The binder, a nanobody, covers a largely nonpolar surface of strands and loops on the Tail Collar domain protein from Eubacteriales. All structures and binding effects described here are computed rather than measured.

Target sequence: METMLGEIELFPFTFVPRGWLLCNGQLLSIAQNQALYSLLRNSYGGDGRTTFALPNLLGTEPIPNTKFYIAIQGFYPTQG

Starting nanobody: EVQLVESGGGLVQAGGSLRLSCVASGITDFIDLAAWYRQPPGNERDWVATIILFSTIYADSVKGRFTVSRDNAKNTLYLQMNSLEPEDTATYYCWDPRRKIWGQGTLVTVSS

Numbering runs sequentially along each chain, without an antibody scheme. Each design mutates the incumbent, the best design so far.

## Design 1

Binder L33, in CDR1, touches target L57, while binder I57, in CDR2, touches target E9 and F68. Is L33F with I57F a gain, a loss or neutral for binding?

A large predicted gain, and both mutations enter the incumbent. F33 adds target Y44 and P55, and F57 adds target I8 and L10, though binder L53 loses target Y44. The broader rings probably cover more nonpolar surface, but their contributions cannot be separated.

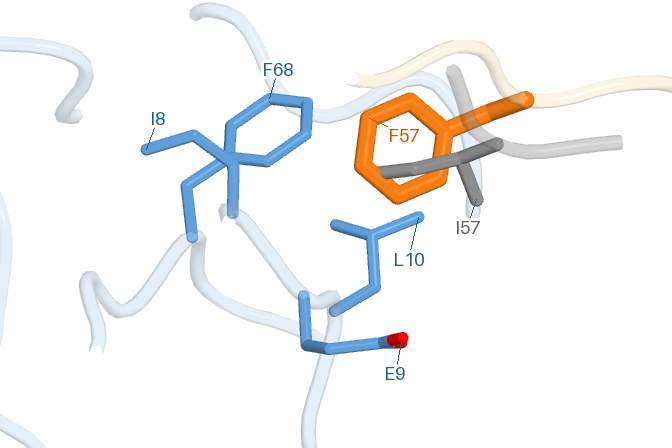
I57F beside target I8, E9, L10 and F68, with the old side chain gray, the new orange and target residues blue. Dashes in these pictures mark polar contacts in a single prediction; only those that persist from model to model count as bonds in the text.

## Design 2

Binder L53 rests on target I8, and binder F57 spans target I8, E9, L10 and F68. Which direction does binding move with L53P and F57V?

Sharply downward in the prediction, with no reliable bound arrangement. Proline may distort CDR2, and valine probably lacks the ring's reach.

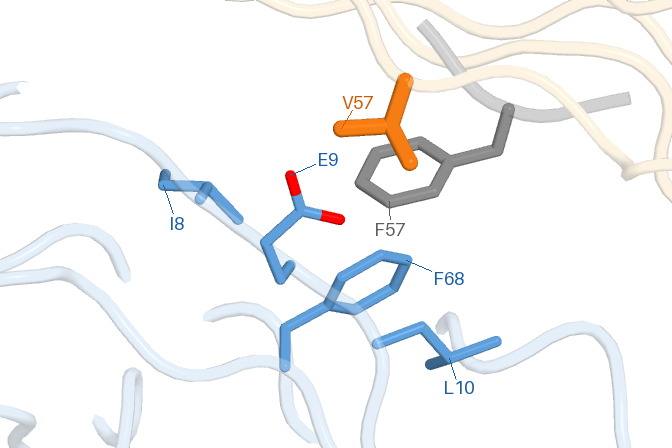
F57V beside target I8, E9, L10 and F68.

## Design 3

L53Y and F57V replace the same two residues, which both touch target I8. What is the net effect on binding?

A large computed loss. The nanobody cannot be placed with confidence. A second setback involving valine casts suspicion on shortening F57, although position 53 changes both times.

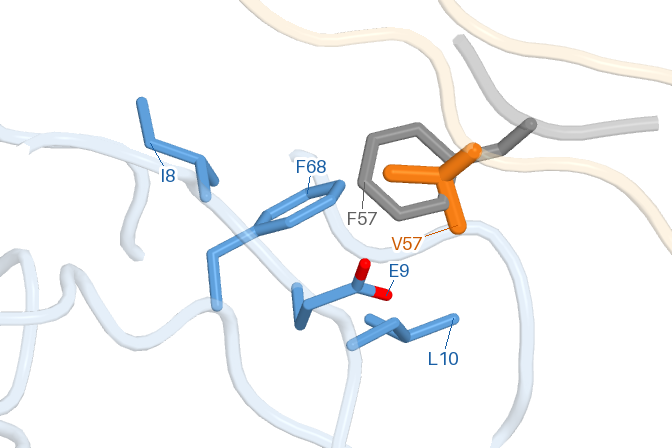
F57V with target I8, E9, L10 and F68.

## Design 4

Binder F33 touches target Y44, P55 and L57. In CDR3, P97 meets target T60 and R98 grazes the surface, while CDR1's D29 has no lasting contact. Do D29G, F33L, P97L and R98G enhance binding?

No, predicted binding is about the same, so the incumbent stays. L33 loses target L57, but L97 picks it up, and binder D32 gains a hydrogen bond to target Y44. Neither glycine makes steady contact. Gains and losses may cancel.

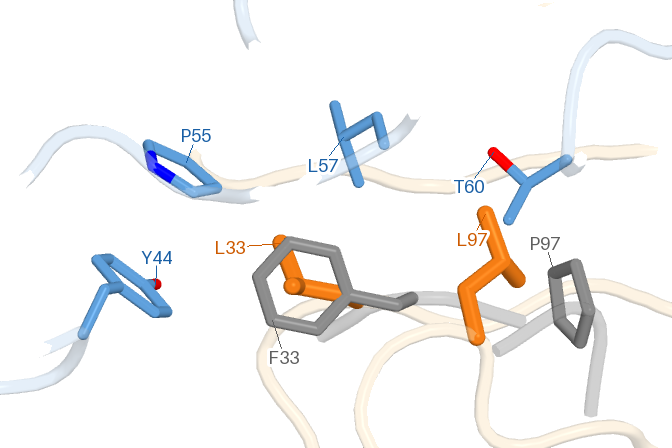
F33L and P97L beside target Y44, P55, L57 and T60.

## Design 5

F33Y, L53V, F57T and R98Y alter residues that meet target Y44, I8, L10 and, faintly, N56, respectively. Does this design retain less affinity than the incumbent?

Yes, it is predicted to retain far less, and no dependable complex emerges. Smaller side chains at 53 and 57, one of them polar, plausibly weaken packing against the target's strands.

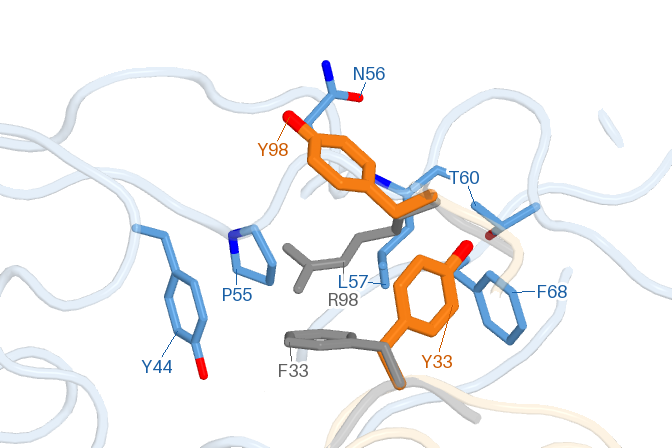
F33Y and R98Y, overlaid on the incumbent's pose, near target Y44, P55, N56, L57 and T60.

## Design 6

Binder I52 touches target I8, L57 and F68. Binder F57 covers the strands, P97 meets target T60, and binder I31 has no steady partner. Do I31P, I52V, F57L and P97L affect binding?

They don't appear to in the prediction, and none is kept. V52 loses target L57, and the leucine replacing F57 keeps only target L10 and F68. New contacts from binder L97 to target L57 and from binder W95 to target T60 may compensate.

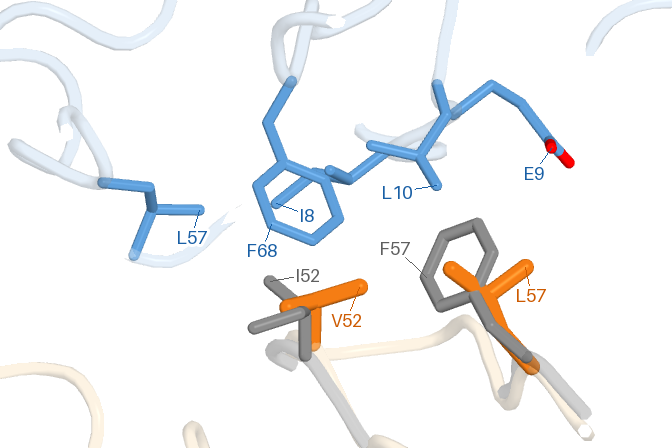
F57L and I52V beside target I8, E9, L10, L57 and F68.

## Design 7

I31V changes a residue without steady contact, while F33M, F57L and P97L change residues touching target Y44, L10 and T60, respectively. Is this a gain, a loss or neutral?

Neutral, as modelled, so the incumbent stands. M33 holds target Y44 and L57, while leucine at binder position 57 reaches only target L10. Added packing elsewhere, including binder L53 against target L40, may offset the missing rings.

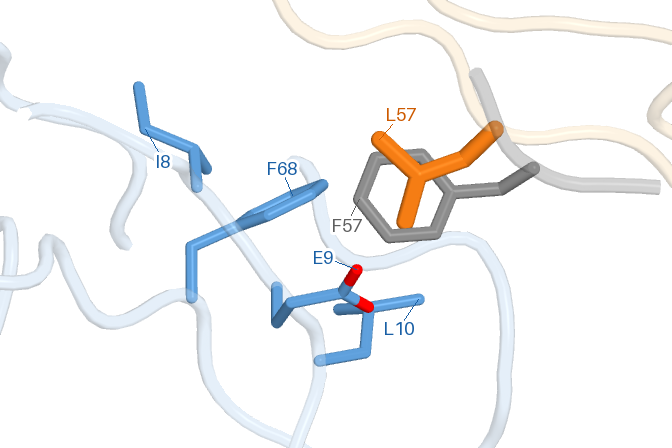
F57L beside target I8, E9, L10 and F68.

## Design 8

Binder I52 and F57 both lie against target I8 and F68. Which way does binding move with I52L and F57P?

Predicted binding falls steeply, leaving no trustworthy pose. Proline removes the ring and constrains the backbone, and leucine's different branching may also fit poorly at 52.

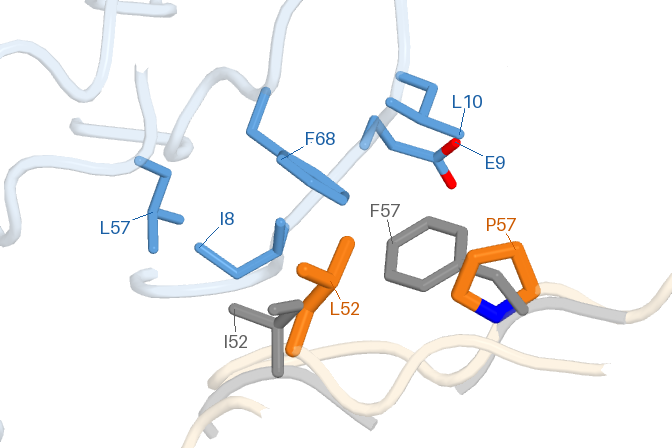
I52L and F57P, overlaid on the incumbent's pose, near target I8, E9, L10, L57 and F68.

## Design 9

Binder K100 hydrogen-bonds to the backbone of target G59, binder R98 brushes the same loop, and binder L53 and F57 share target I8. What is the net effect of L53W, F57P, R98Y and K100S?

A heavy loss in predicted binding, with no well-defined complex. Tryptophan may crowd the site, proline may disturb CDR2, and serine is probably too short to replace lysine's bond.

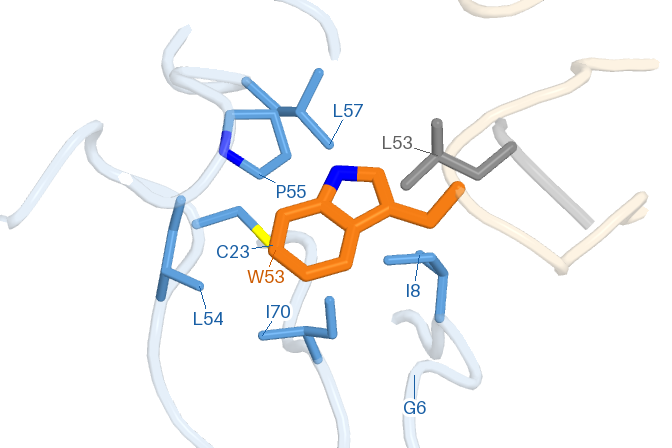
L53W, overlaid on the incumbent's pose, among target residues including I8, P55, L57 and I70.

## Design 10

Binder S55 hydrogen-bonds to the backbone of target I8, a residue that binder F57 also touches. Do S55K and F57Y enhance binding?

No, they greatly reduce predicted binding, and the nanobody's placement becomes uncertain. Lysine probably cannot reproduce serine's close approach to the strand, and tyrosine's hydroxyl may be costly to bury.

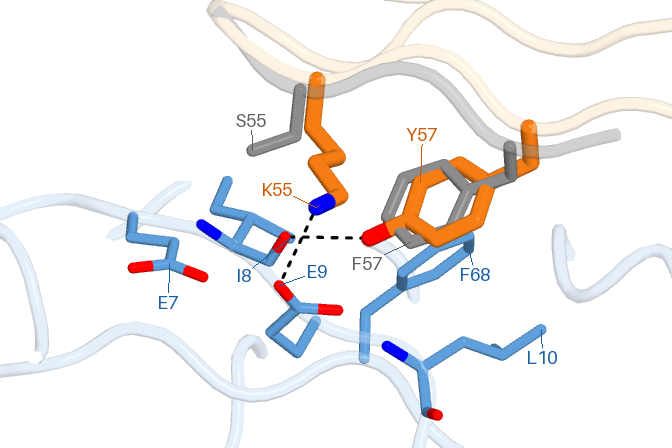
F57Y and S55K beside target E7, I8, E9, L10 and F68.

## Design 11

Binder T50 only skims target P62, binder F33 covers target Y44, P55 and L57, and binder L53 and F57 lie on the strands. Do F33Y, T50I, L53I and F57L leave less affinity?

No, expected affinity is about the same, and the incumbent remains. Y33 now meets target L57, T60 and F68, hydrogen-bonding to the T60 backbone. I50 settles against target P62, and I53 against target I8 and P55. These contacts may balance the leucine at 57, which touches only target L10.

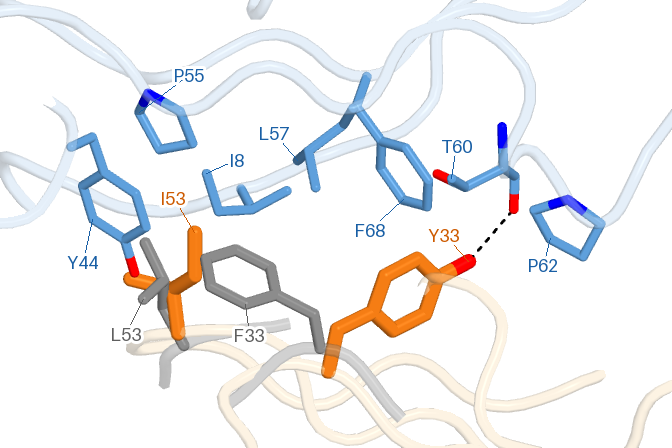
F33Y and L53I beside target I8, Y44, P55, L57, T60 and F68.

## Design 12

Binder S55 and F57 engage target I8, while binder P97 and, lightly, R98 touch target T60. Do S55E, F57Y, P97I and R98A affect binding?

They seem to: computed binding weakens greatly, without a credible pose. As in design 10, a long charged residue at 55 accompanies tyrosine at 57, so either could be responsible.

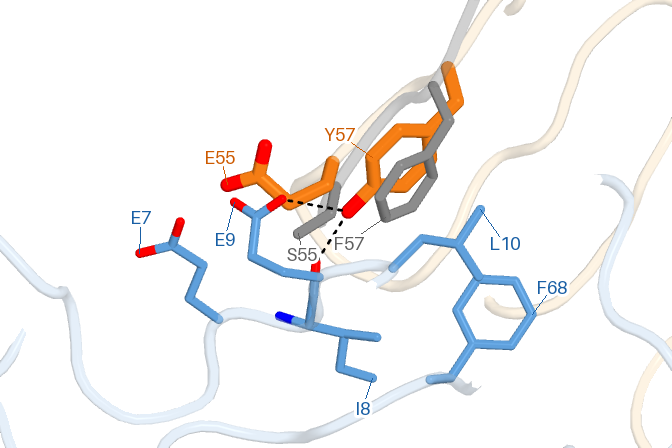
F57Y and S55E beside target E7, I8, E9, L10 and F68.

## Design 13

Binder F33 contacts target Y44, P55 and L57, and binder P97 contacts target T60. Is F33I with P97I a gain, a loss or neutral?

Neutral in the prediction, and neither is carried forward. Both isoleucines keep their predecessors' partners, suggesting that position 33 needs hydrophobic bulk more than an aromatic ring.

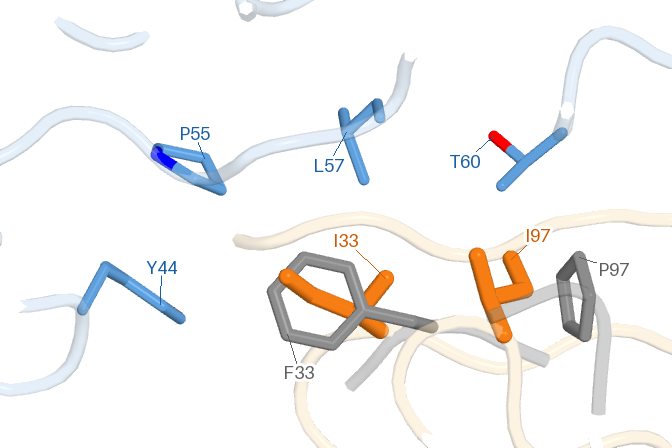
F33I and P97I beside target Y44, P55, L57 and T60.

## Design 14

Binder I52 sits against target I8, L57 and F68, and binder S55 bonds to the target's I8 backbone. Which direction does binding take with I52L and S55T?

Far downward, as computed. Yet T55 keeps the hydrogen bond and L52 still touches target I8 and F68. L52 misses target L57 and binder K100 loses its bond, but design 6 tolerates both losses, so the contacts do not explain the drop.

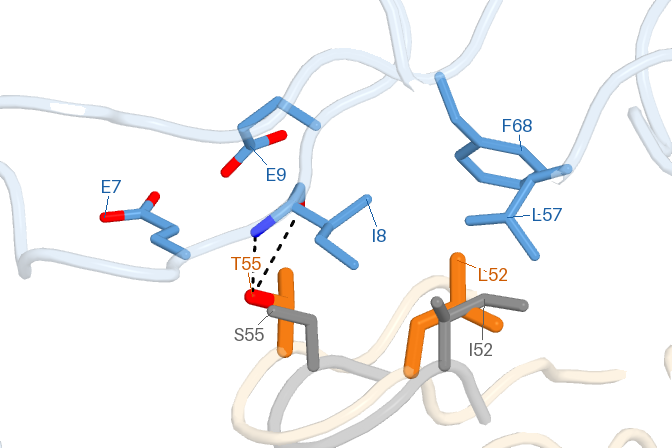
I52L and S55T beside target E7, I8, E9, L57 and F68.

## Design 15

I52F enlarges the residue between target I8, L57 and F68, and R98F replaces one that grazes target N56, L57 and T60. What is the net effect?

A large predicted loss, with no reliable complex to inspect. A ring may be too bulky at 52, though R98F could contribute.

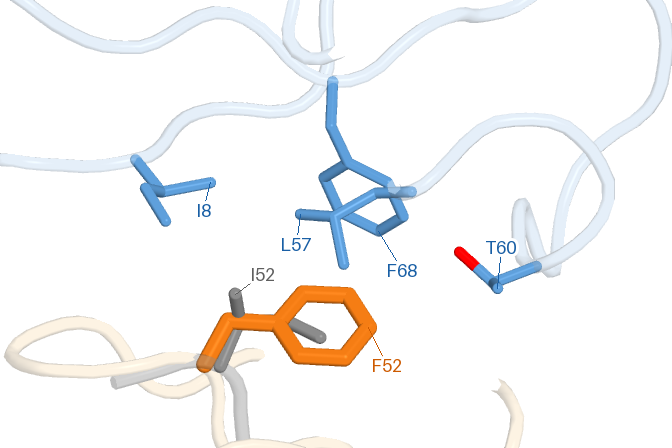
I52F beside target I8, L57, T60 and F68.

## Design 16

Binder F33 covers target Y44, P55 and L57, and binder F57 covers target I8, E9, L10 and F68. Do F33E and F57Y enhance binding?

No, modelled binding is much reduced, and no convincing pose forms. Glutamate probably pays to bury its charge on a nonpolar patch. F57Y is again suspect, but is not tested alone.

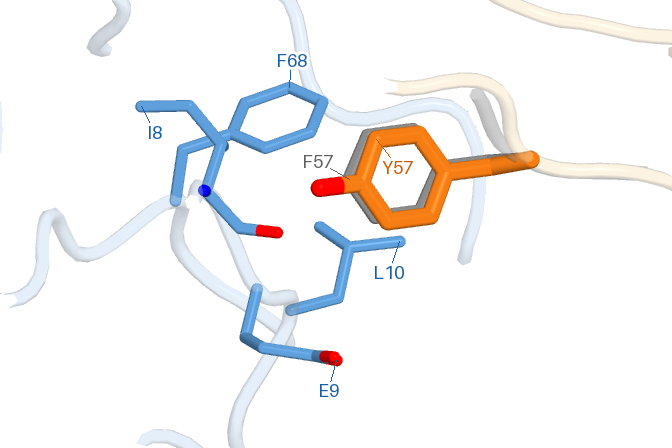
F57Y, overlaid on the incumbent's pose, near target I8, E9, L10 and F68.

## Design 17

Binder I52 touches target I8, L57 and F68. In CDR3, P97 meets target T60, R98 brushes that loop, and K100 bonds to target G59. Do I52V, P97L, R98L and K100R leave less affinity?

No, this design is predicted to hold more, and becomes the incumbent. V52 gives up target L57, but L97 covers target L57 and T60, and L98 reaches target Y44. R100 hydrogen-bonds to the backbones of target N56 and L58 and leans on T60. Closer CDR3 packing and arginine's multiple hydrogen-bond donors probably help, though no mutation is isolated.

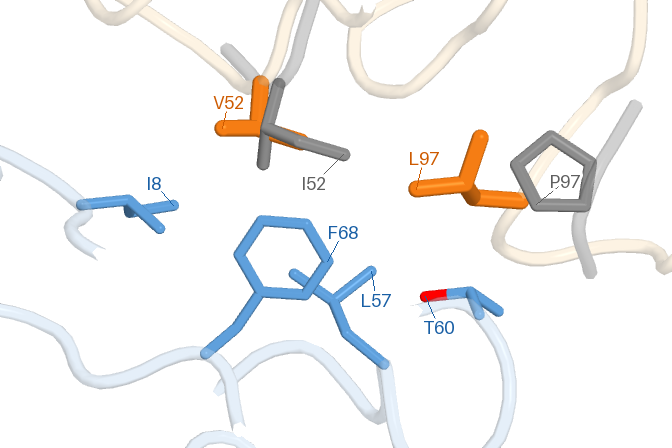
I52V and P97L beside target I8, L57, T60 and F68.

## What the target favors

Design 17 is the best overall, carrying L33F, I52V, I57F, P97L, R98L and K100R. It is predicted to bind far better than the start, with moderate confidence in its interface.

Final sequence: EVQLVESGGGLVQAGGSLRLSCVASGITDFIDFAAWYRQPPGNERDWVATIVLFSTFYADSVKGRFTVSRDNAKNTLYLQMNSLEPEDTATYYCWDLLRRIWGQGTLVTVSS

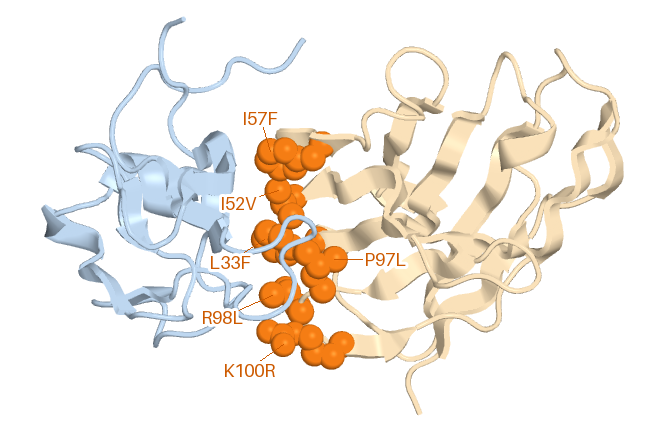
The final complex, with the target pale blue, the binder pale orange and side chains that differ from the start as orange spheres.

The predictions favor a CDR2 fitted closely to target I8, E9, L10 and F68. That means valine or isoleucine at binder position 52, leucine or isoleucine at 53, serine at 55 for the backbone hydrogen bond, and phenylalanine at 57, where leucine is tolerated alongside other changes. Position 33 suits a sizeable, largely hydrophobic side chain near target Y44, P55 and L57. In CDR3, the favored combination is leucines at 97 and 98 with arginine at 100 bonding to the target's loop backbone.

The predictions disfavor designs with glutamate at binder position 33, leucine or phenylalanine at 52, proline, valine or large aromatics at 53, lysine, glutamate or even threonine at 55, or valine, threonine, proline or tyrosine at 57. All these mutations occur in combinations, so each warning is an inference.